# Designing a minibinder for vaccinia virus thymidine kinase

Target sequence: MNGGHIQLIIGPMFSGKSTELIRRVRRYQIAQYKCVTIKYSNDNRYGTGLWTHDKNNFEALEATKLCDVLESITDFSVIGIDEGQFFPDIVEFCERMANEGKIVIVAALDGTFQRKPFNNILNLIPLSEMVVKLTAVCMKCFKEASFSKRLGEETEIEIIGGNDMYQSVCRKCYVGS

Starting binder sequence: VSAKHLIKILKAASKEIKKSKRILKIFKKLYKKAKKKNDPYARHYLQNYNYYKQALVRSKILYIRASKKLIKVLKEEAKQ

Predicted starting complex, target first:
């Protein structure tokens, strides 16, 4: 492929973002692209990322900042990034890699439980050629959820950080409150 | 929902509880260091810390609710 691009998979916890990331990367690998995945790590003693064993048969790196892996991934054509919200430099990294002709696939949280955005992921959206938002698990009936309902103060355990936390619910559970 | 589906949810919630506890320790330290150095990433580390503090709570709630539902499902299957 002559042009790079950015694919963004966003959604809440328990929406299957990592599974979708792996599915897409695996399809490129089957198509004979050189693929690497990157996970966040707090242990970057080597300064260029740390190569790991990936259970999914992908070459894998752990990094604290994406700029640290630039030299390690020069020969790779497809870059999968899990937990993109952890990387403060994700916007600069993804744009640079796409401009260099690489395919970058990011799985990330797009917002908080207070329905506020992760700014680094929000800023990535206008630079992305593909954006998919996955749905959550309903916290009341455990089916697919598309709505947010205030969690309330009287729940199974204490809510830390205030009373404006939202839970994922389906339409039936949203209405039947 | 099936017992198999609920067990899958319980496993995912348990894994997320462990992850959230680990992530909280990491980002707390990163935020403290970044704040002392006036690192422009300090706000980013704080946002992730605050998210996972609440993620721990949400994951525990999901675990409790899925556990209660699983018990109900298994009791209904035993009646048949």
């Amino acid at each position: 492929m002559n042009g790079g691009h950015i694919q963004l998979i966003i959604g809440p916890m328990f929406s299957g973002k990592s599974t979708e990331l792996i599915r897409r990367v695996r399809r490129y690998q089957i198509a004979q692209y050189k693929c690497v995945t990157i996970k966040y790590s707090n242990d970057n003693r080597y300064g260029t990322g740390l190569w790991t064993h990936d259970k999914n048969n992908f070459e894998a790196l752990e990094a604290t900042k994406l700029c640290d892996v630039l030299e390690s991934i020069t020969d790779f054509s497809v870059i999968g990034i899990d937990e993109g919200q952890f990387f403060p430099d994700i916007v600069e990294f993804c744009e640079r890699m796409a401009n260099e002709g690489k395919i970058v696939i990011v799985a990330a949280l797009d917002g908080t439980f207070q329905r506020k955005p992760f700014n680094n992921i929000l800023n990535l959206i206008p630079l992305s050629e593909m954006v998919v938002k996955l749905t959550a698990v309903c916290m009341k009936c455990f089916k697919e959820a598309s709505f947010s309902k205030r969690l309330g103060e009287e729940t199974e355990i204490e809510i830390i950080g205030g009373n404006d936390m939202y839970q994922s619910v389906c339409r039936k559970c949203y209405v039947g409150s | 929902v099936s017992a198999k589906h609920l067990i899958k949810i319980l496993k995912a919630a348990s894994k997320e509880i462990k992850k959230s506890k680990r992530i909280l320790k990491i980002f707390k330290k990163l935020y403290k260091k970044a704040k002392k150095k006036n690192d422009p990433y300090a706000r980013h580390y704080l946002q992730n810390y605050n998210y996972y503090k609440q993620a721990l709570v949400r994951s525990k709630i999901l675990y409790i609710r899925a556990s209660k539902k699983l018990i109900k499902v298994l009791k209904e299957e035993a009646k048949q």

The site on the kinase combines hydrophobic residues, including Phe14, Phe86, Phe113, Phe118, Met139 and Phe142, with the acidic Glu83 and Glu156. The 80-residue binder lays two helices across it. Structures and effects on binding are a model's informed guesses, not measurements.

Each variant is compared with its parent, the best design so far. Residues belong to the binder unless marked as the target's.

## Glutamate in place of Lys69

What does reversing this charge on helix 2 do?

Prediction: Binding is about the same. Both residues lie against target Phe142, suggesting that this contact depends little on charge.

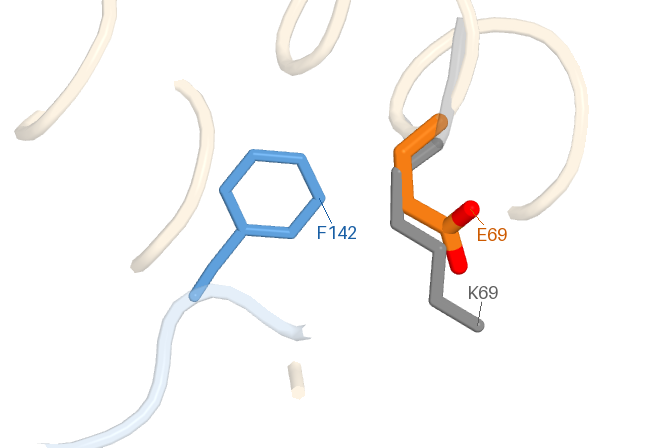
Glutamate in place of Lys69 beside target Phe142, with the old side chain gray, the new orange and the target blue. Dashes in these pictures mark polar contacts in a single prediction; the text follows the consensus of the predictions, so the two can differ.

## Histidine in place of Ile64, phenylalanine in place of Arg65

How do two neighboring rings suit helix 2?

Prediction: They make a poorer predicted binder. Arg65 forms a salt bridge with target Glu156 and hydrogen bonds to target Gln167 and the Met139 backbone. Phenylalanine can do neither, a likely cost, though His64 may contribute.

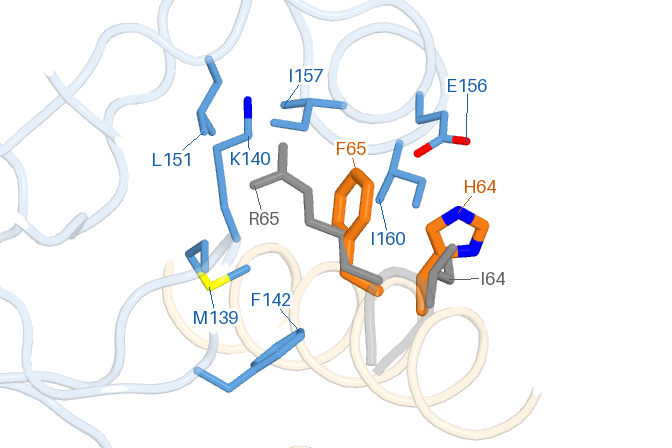
Histidine and phenylalanine at 64 and 65, near target Met139, Glu156 and Ile160.

## Valine in place of His44, glutamine in place of Asn48

What follows from reshaping early helix 2?

Prediction: Little changes. Val44 gives up histidine's contacts with target Phe86 and Pro88. Gln48 keeps the hydrogen bond to the target's Gln85 backbone and reaches its Phe118, perhaps compensating.

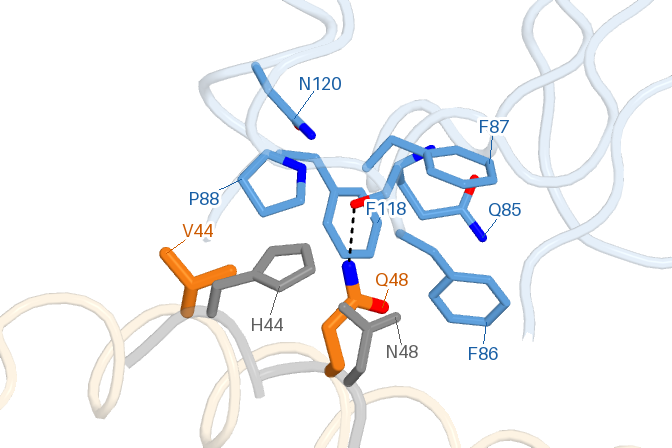
Valine and glutamine at 44 and 48, near target Gln85, Phe86 and Pro88.

## Valine in place of Lys53, isoleucine in place of Lys69

Does trading charges for branched hydrocarbons matter?

Prediction: The variant is a comparable predicted binder. Val53 finds target Ile160 and Ile69 stays against target Phe142, while other contacts come and go.

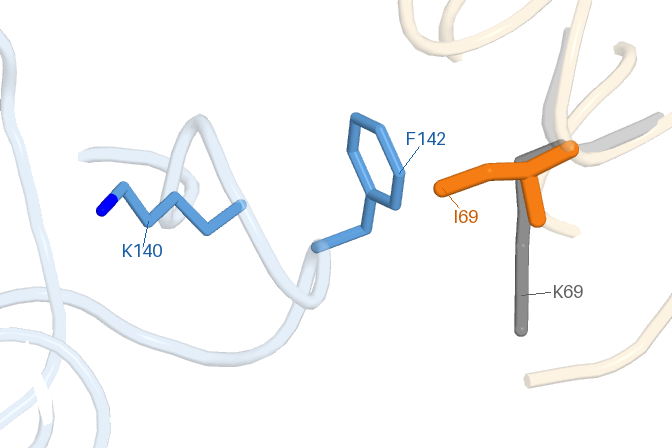
Isoleucine in place of Lys69, near target Lys140 and Phe142.

## Methionine in place of Ile23, isoleucine in place of Gln47, glutamine in place of Asn48

How do these substitutions across both helices fare?

Prediction: They roughly match the parent. Met23 and Gln48 preserve packing against target Phe86. Ile47 still meets target Phe118 but loses the hydrogen bond to the target's Pro117 backbone.

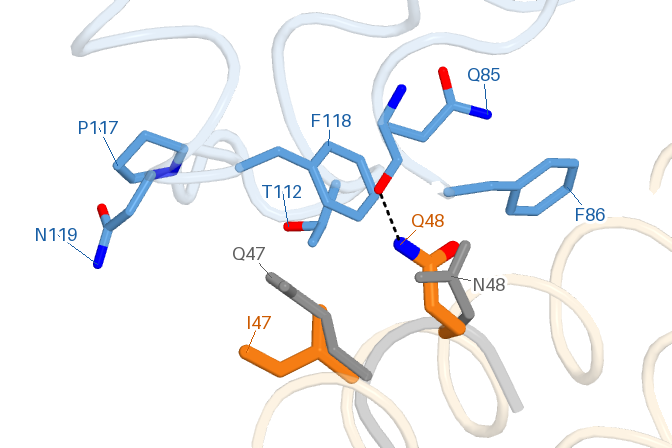
Isoleucine and glutamine at 47 and 48, near target Phe86, Pro117 and Phe118.

## Tyrosine in place of Lys19, histidine in place of Leu30

What do two rings do on helix 1?

Prediction: The result is a far poorer predicted binder. Tyrosine cannot reproduce Lys19's salt bridge with target Glu83, while Leu30 only grazes the target. The lost charge is a plausible cause, but the variant's placement is too uncertain to interpret.

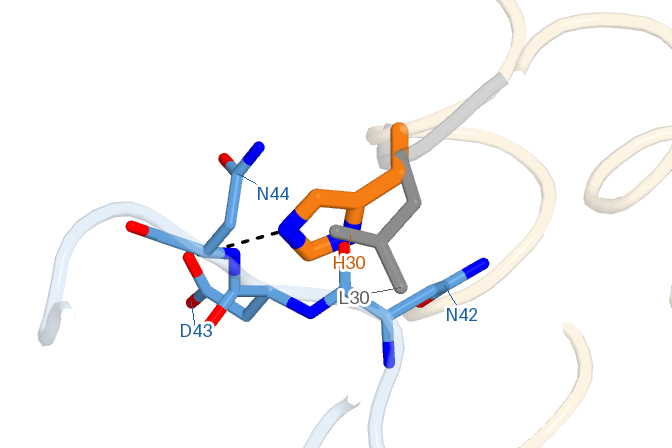
Histidine in place of Leu30, near target Asn42 and Asn44, with the parent overlaid on the new pose.

## Tryptophan in place of both Val57 and Ile61, lysine in place of Ile64

How does helix 2 respond to extra bulk?

Prediction: Binding stays about level. Trp57 adds target Leu151, but Trp61 retains only target Met139, and Lys64 has no lasting partner. The bulk seems merely to redistribute packing.

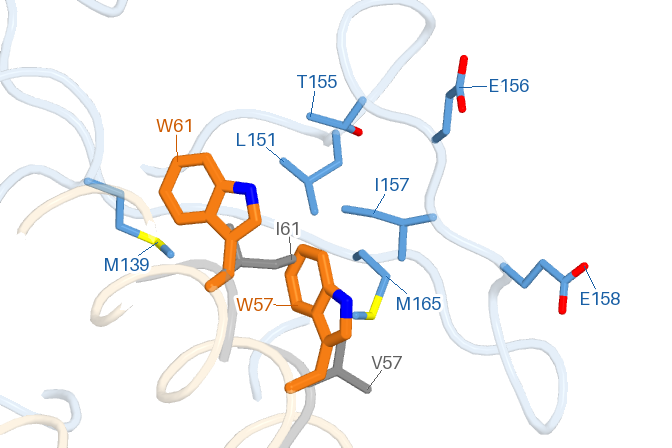
Tryptophans at 57 and 61, near target Met139, Leu151 and Ile157.

## Leucine in place of Asn48

What if this position turns nonpolar?

Prediction: It makes little difference. Leucine exchanges a backbone hydrogen bond for packing across target Gln85, Phe86 and Phe118, apparently an even trade.

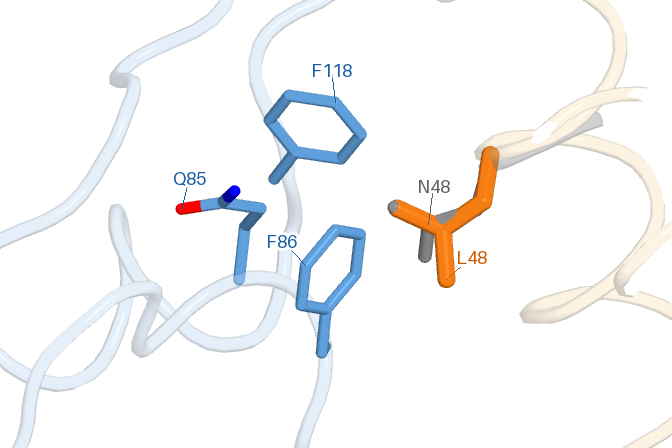
Leucine in place of Asn48, near target Gln85, Phe86 and Phe118.

## Valine in place of Ala12, isoleucine in place of His44, methionine in place of Leu62

What comes of these hydrophobic replacements?

Prediction: A similar predicted binder results. Met62 adds target Val137, possibly offsetting Val12's fainter contact with target Phe14 and Ile44's lack of a steady partner.

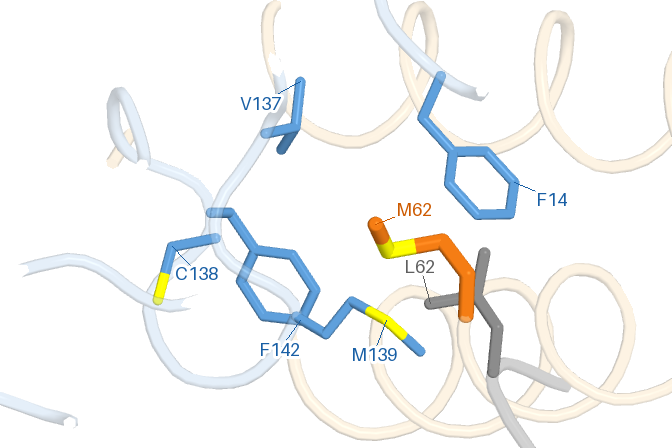
Methionine in place of Leu62, near target Phe14, Val137 and Phe142.

## Arginine in place of Leu30, glutamine in place of Arg58

What happens when helix 1 gains a charge and helix 2 loses one?

Prediction: This is a far better predicted binder, and it replaces the starting design as parent. Arg30 hydrogen-bonds to target Tyr40, which leucine only brushes, and reaches target Thr64. Gln58 rests against target Phe113 and Met165, hydrophobic surroundings that may prefer a neutral residue. Either substitution could account for the gain.

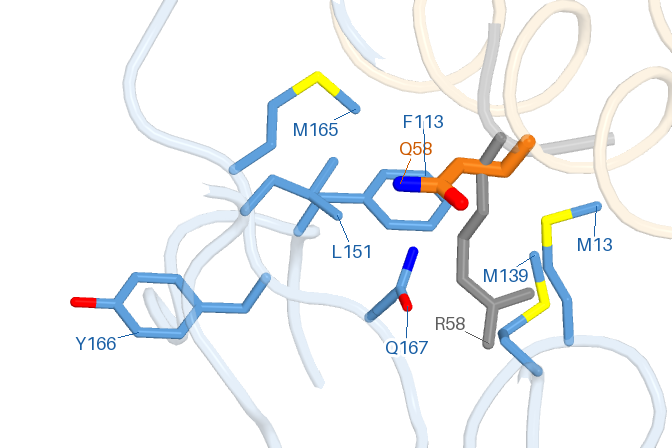
Glutamine in place of Arg58, near target Phe113, Met139 and Met165.

## Methionine in place of Asn48

How does a flexible nonpolar side chain fare here?

Prediction: Methionine gives a better predicted binder and is carried forward. It trades the backbone hydrogen bond for packing against target Gln85, Phe86 and Phe118. Leucine meets the same residues without benefit in the earlier parent, so flexibility or the changed background may matter.

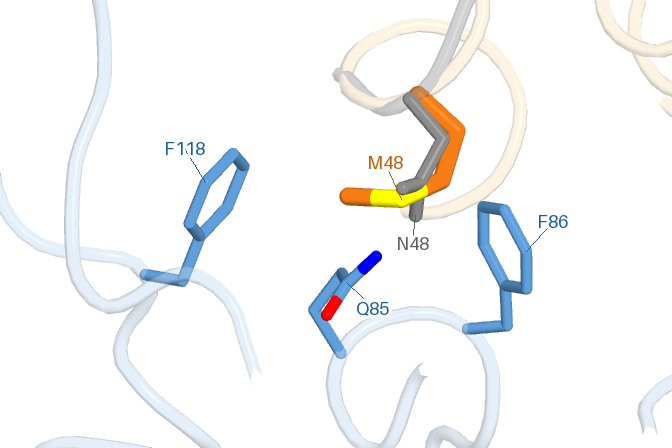
Methionine in place of Asn48, near target Gln85, Phe86 and Phe118.

## Arginine in place of Ile23, methionine in place of Tyr41, tyrosine in place of Arg65

What do these widely spaced substitutions do?

Prediction: Together they make a far poorer predicted binder. Arg23 gains a salt bridge to target Glu83, but Met41 loses target Lys65, and Tyr65 keeps only target Phe142. Losing Arg65's polar bonds is again a suspect, though not an isolated one.

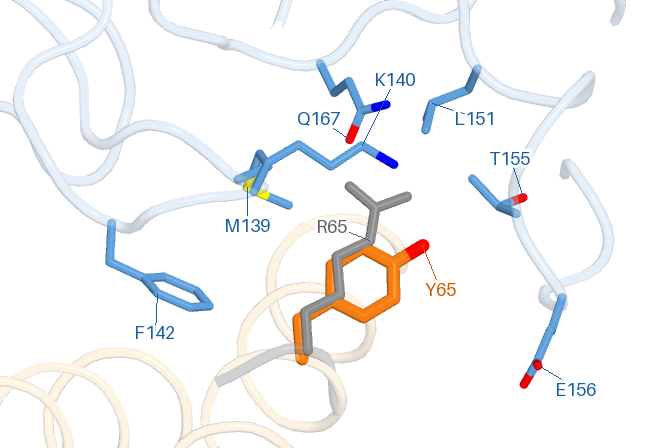
Tyrosine in place of Arg65, near target Phe142, Glu156 and Gln167.

## Isoleucine in place of Leu24, leucine in place of Met48

Do these conservative exchanges register?

Prediction: Binding is essentially unchanged. Position 24 makes no steady target contact either way, and Leu48 keeps methionine's partners.

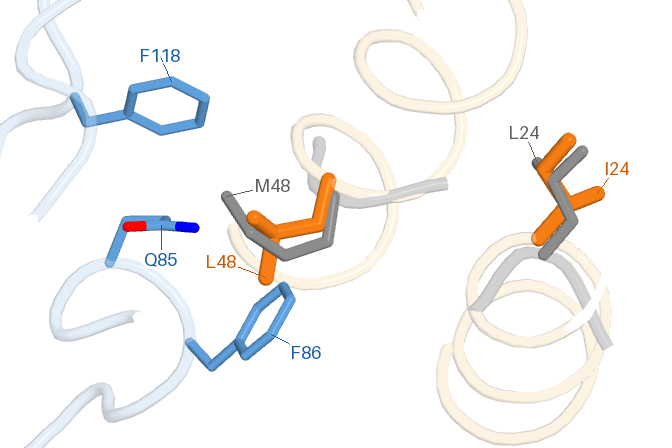
Isoleucine and leucine at 24 and 48, with target Gln85, Phe86 and Phe118.

## Arginine in place of Gln47, asparagine in place of Gln58

What if one glutamine gains charge and another shortens?

Prediction: The variant is a poorer predicted binder. Arg47 bonds to the target's Pro117 backbone but leaves its Phe118, and His44 loses target Phe86. Asn58 exchanges target Met165 for Met139. The contacts single out no cause.

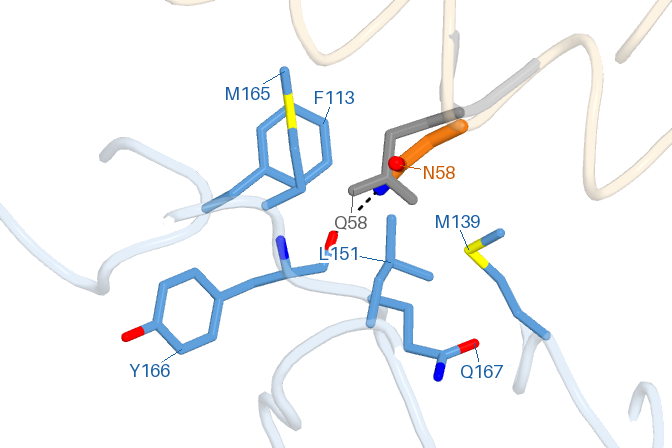
Asparagine in place of Gln58, near target Phe113, Met139 and Tyr166.

## Glutamate in place of Arg30, leucine in place of Met48, methionine in place of Gln58

What comes of changing these positions again?

Prediction: A slightly better predicted binder emerges and becomes the parent. Glu30 loses the hydrogen bond to target Tyr40, and Leu48 preserves existing packing. Met58 lies against target Phe113, Met139 and Gln167, a largely hydrophobic fit that may outweigh losing glutamine's bond to the target's Tyr166 backbone.

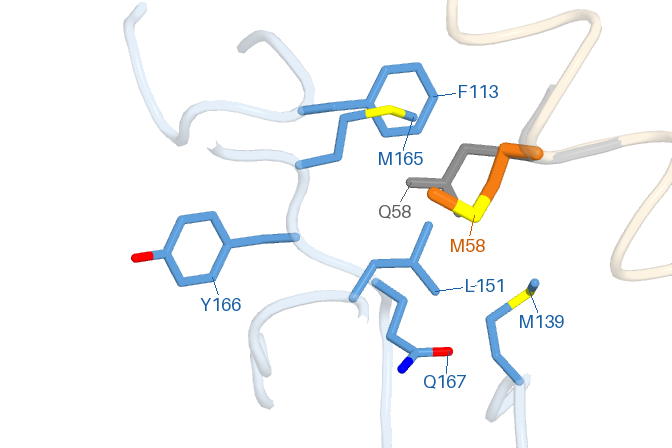
Methionine in place of Gln58, near target Phe113, Met139 and Gln167.

## Valine in place of Ile9, methionine in place of Glu16, glutamate in place of Lys69

How do substitutions toward the chain's ends fare?

Prediction: They leave binding much as it is. Each keeps its partners, including target Met13 and Phe14 for Met16, suggesting tolerant positions.

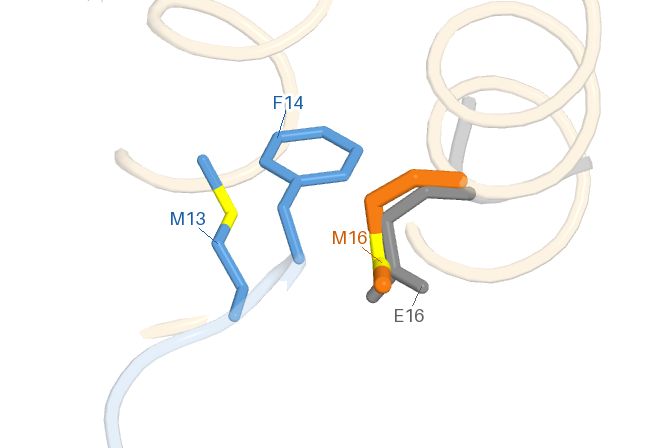
Methionine in place of Glu16, near target Met13 and Phe14.

## Isoleucine in place of Lys60

Does removing this helix 2 charge matter?

Prediction: The variant ties with its parent. Both side chains touch target Ile157, so lysine's hydrocarbon stem may already suffice.

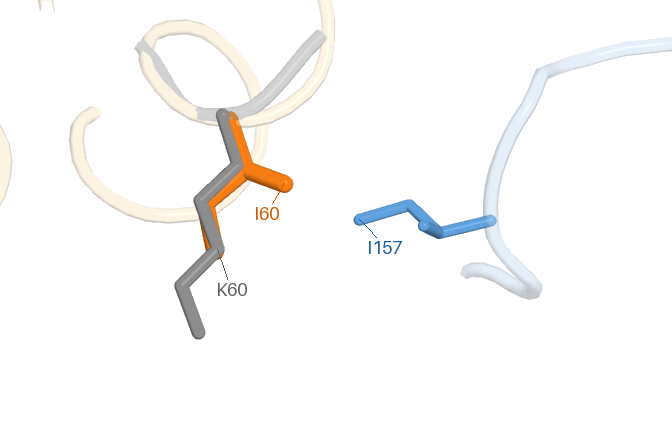
Isoleucine in place of Lys60, beside target Ile157.

## Leucine in place of Tyr51, tryptophan in place of Leu62

What if helix 2 loses one ring and gains another?

Prediction: This is a far poorer predicted binder. Leu51 remains in the pocket around target Phe113 but no longer reaches target Met13. Trp62 adds target Val137 and Cys138. An underfilled pocket at 51 or crowding at 62 could be responsible.

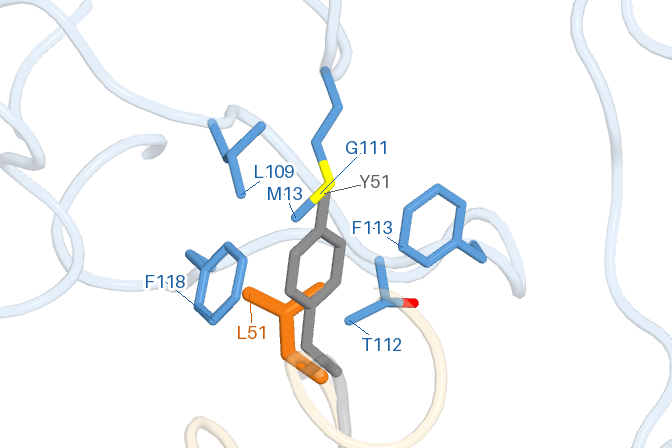
Leucine in place of Tyr51, near target Met13, Leu109, Phe113 and Phe118.

## What this target wants

The best design carries glutamate in place of Leu30, leucine in place of Asn48 and methionine in place of Arg58. It is a far better predicted binder than the start, with a confidently modelled interface.

Final sequence: VSAKHLIKILKAASKEIKKSKRILKIFKKEYKKAKKKNDPYARHYLQLYNYYKQALVMSKILYIRASKKLIKVLKEEAKQ

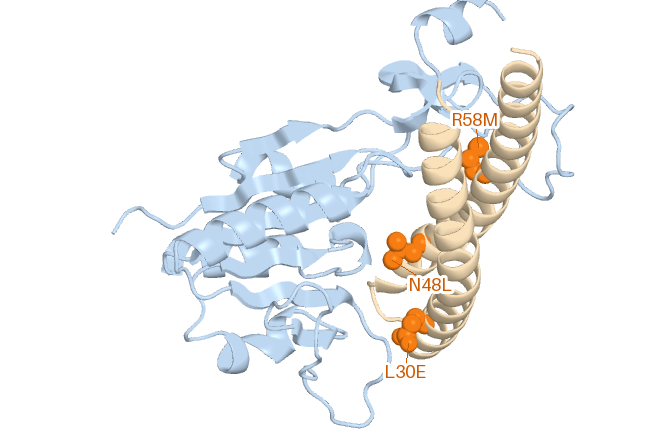
The final complex, with the target pale blue, the binder pale orange and the substituted side chains as orange spheres.

The predictions favor a hydrophobic face on helix 2: leucine or methionine at 48 against target Phe86 and Phe118, Tyr51 in its pocket, and methionine or glutamine at 58 beside target Phe113. Leucine or methionine at 62 covers target Phe14 and Phe142.

Around that face, they favor keeping Lys19 and Arg65, paired with target Glu83 and Glu156 respectively. Positions 60 and 69 are tolerant, and favored designs carry either charge at 30.

They disfavor variants with rings at 19 and 30 or at 65, Arg47 with Asn58, and Leu51 with Trp62. Each of these warnings comes from combined substitutions, so blame on any single residue remains an inference.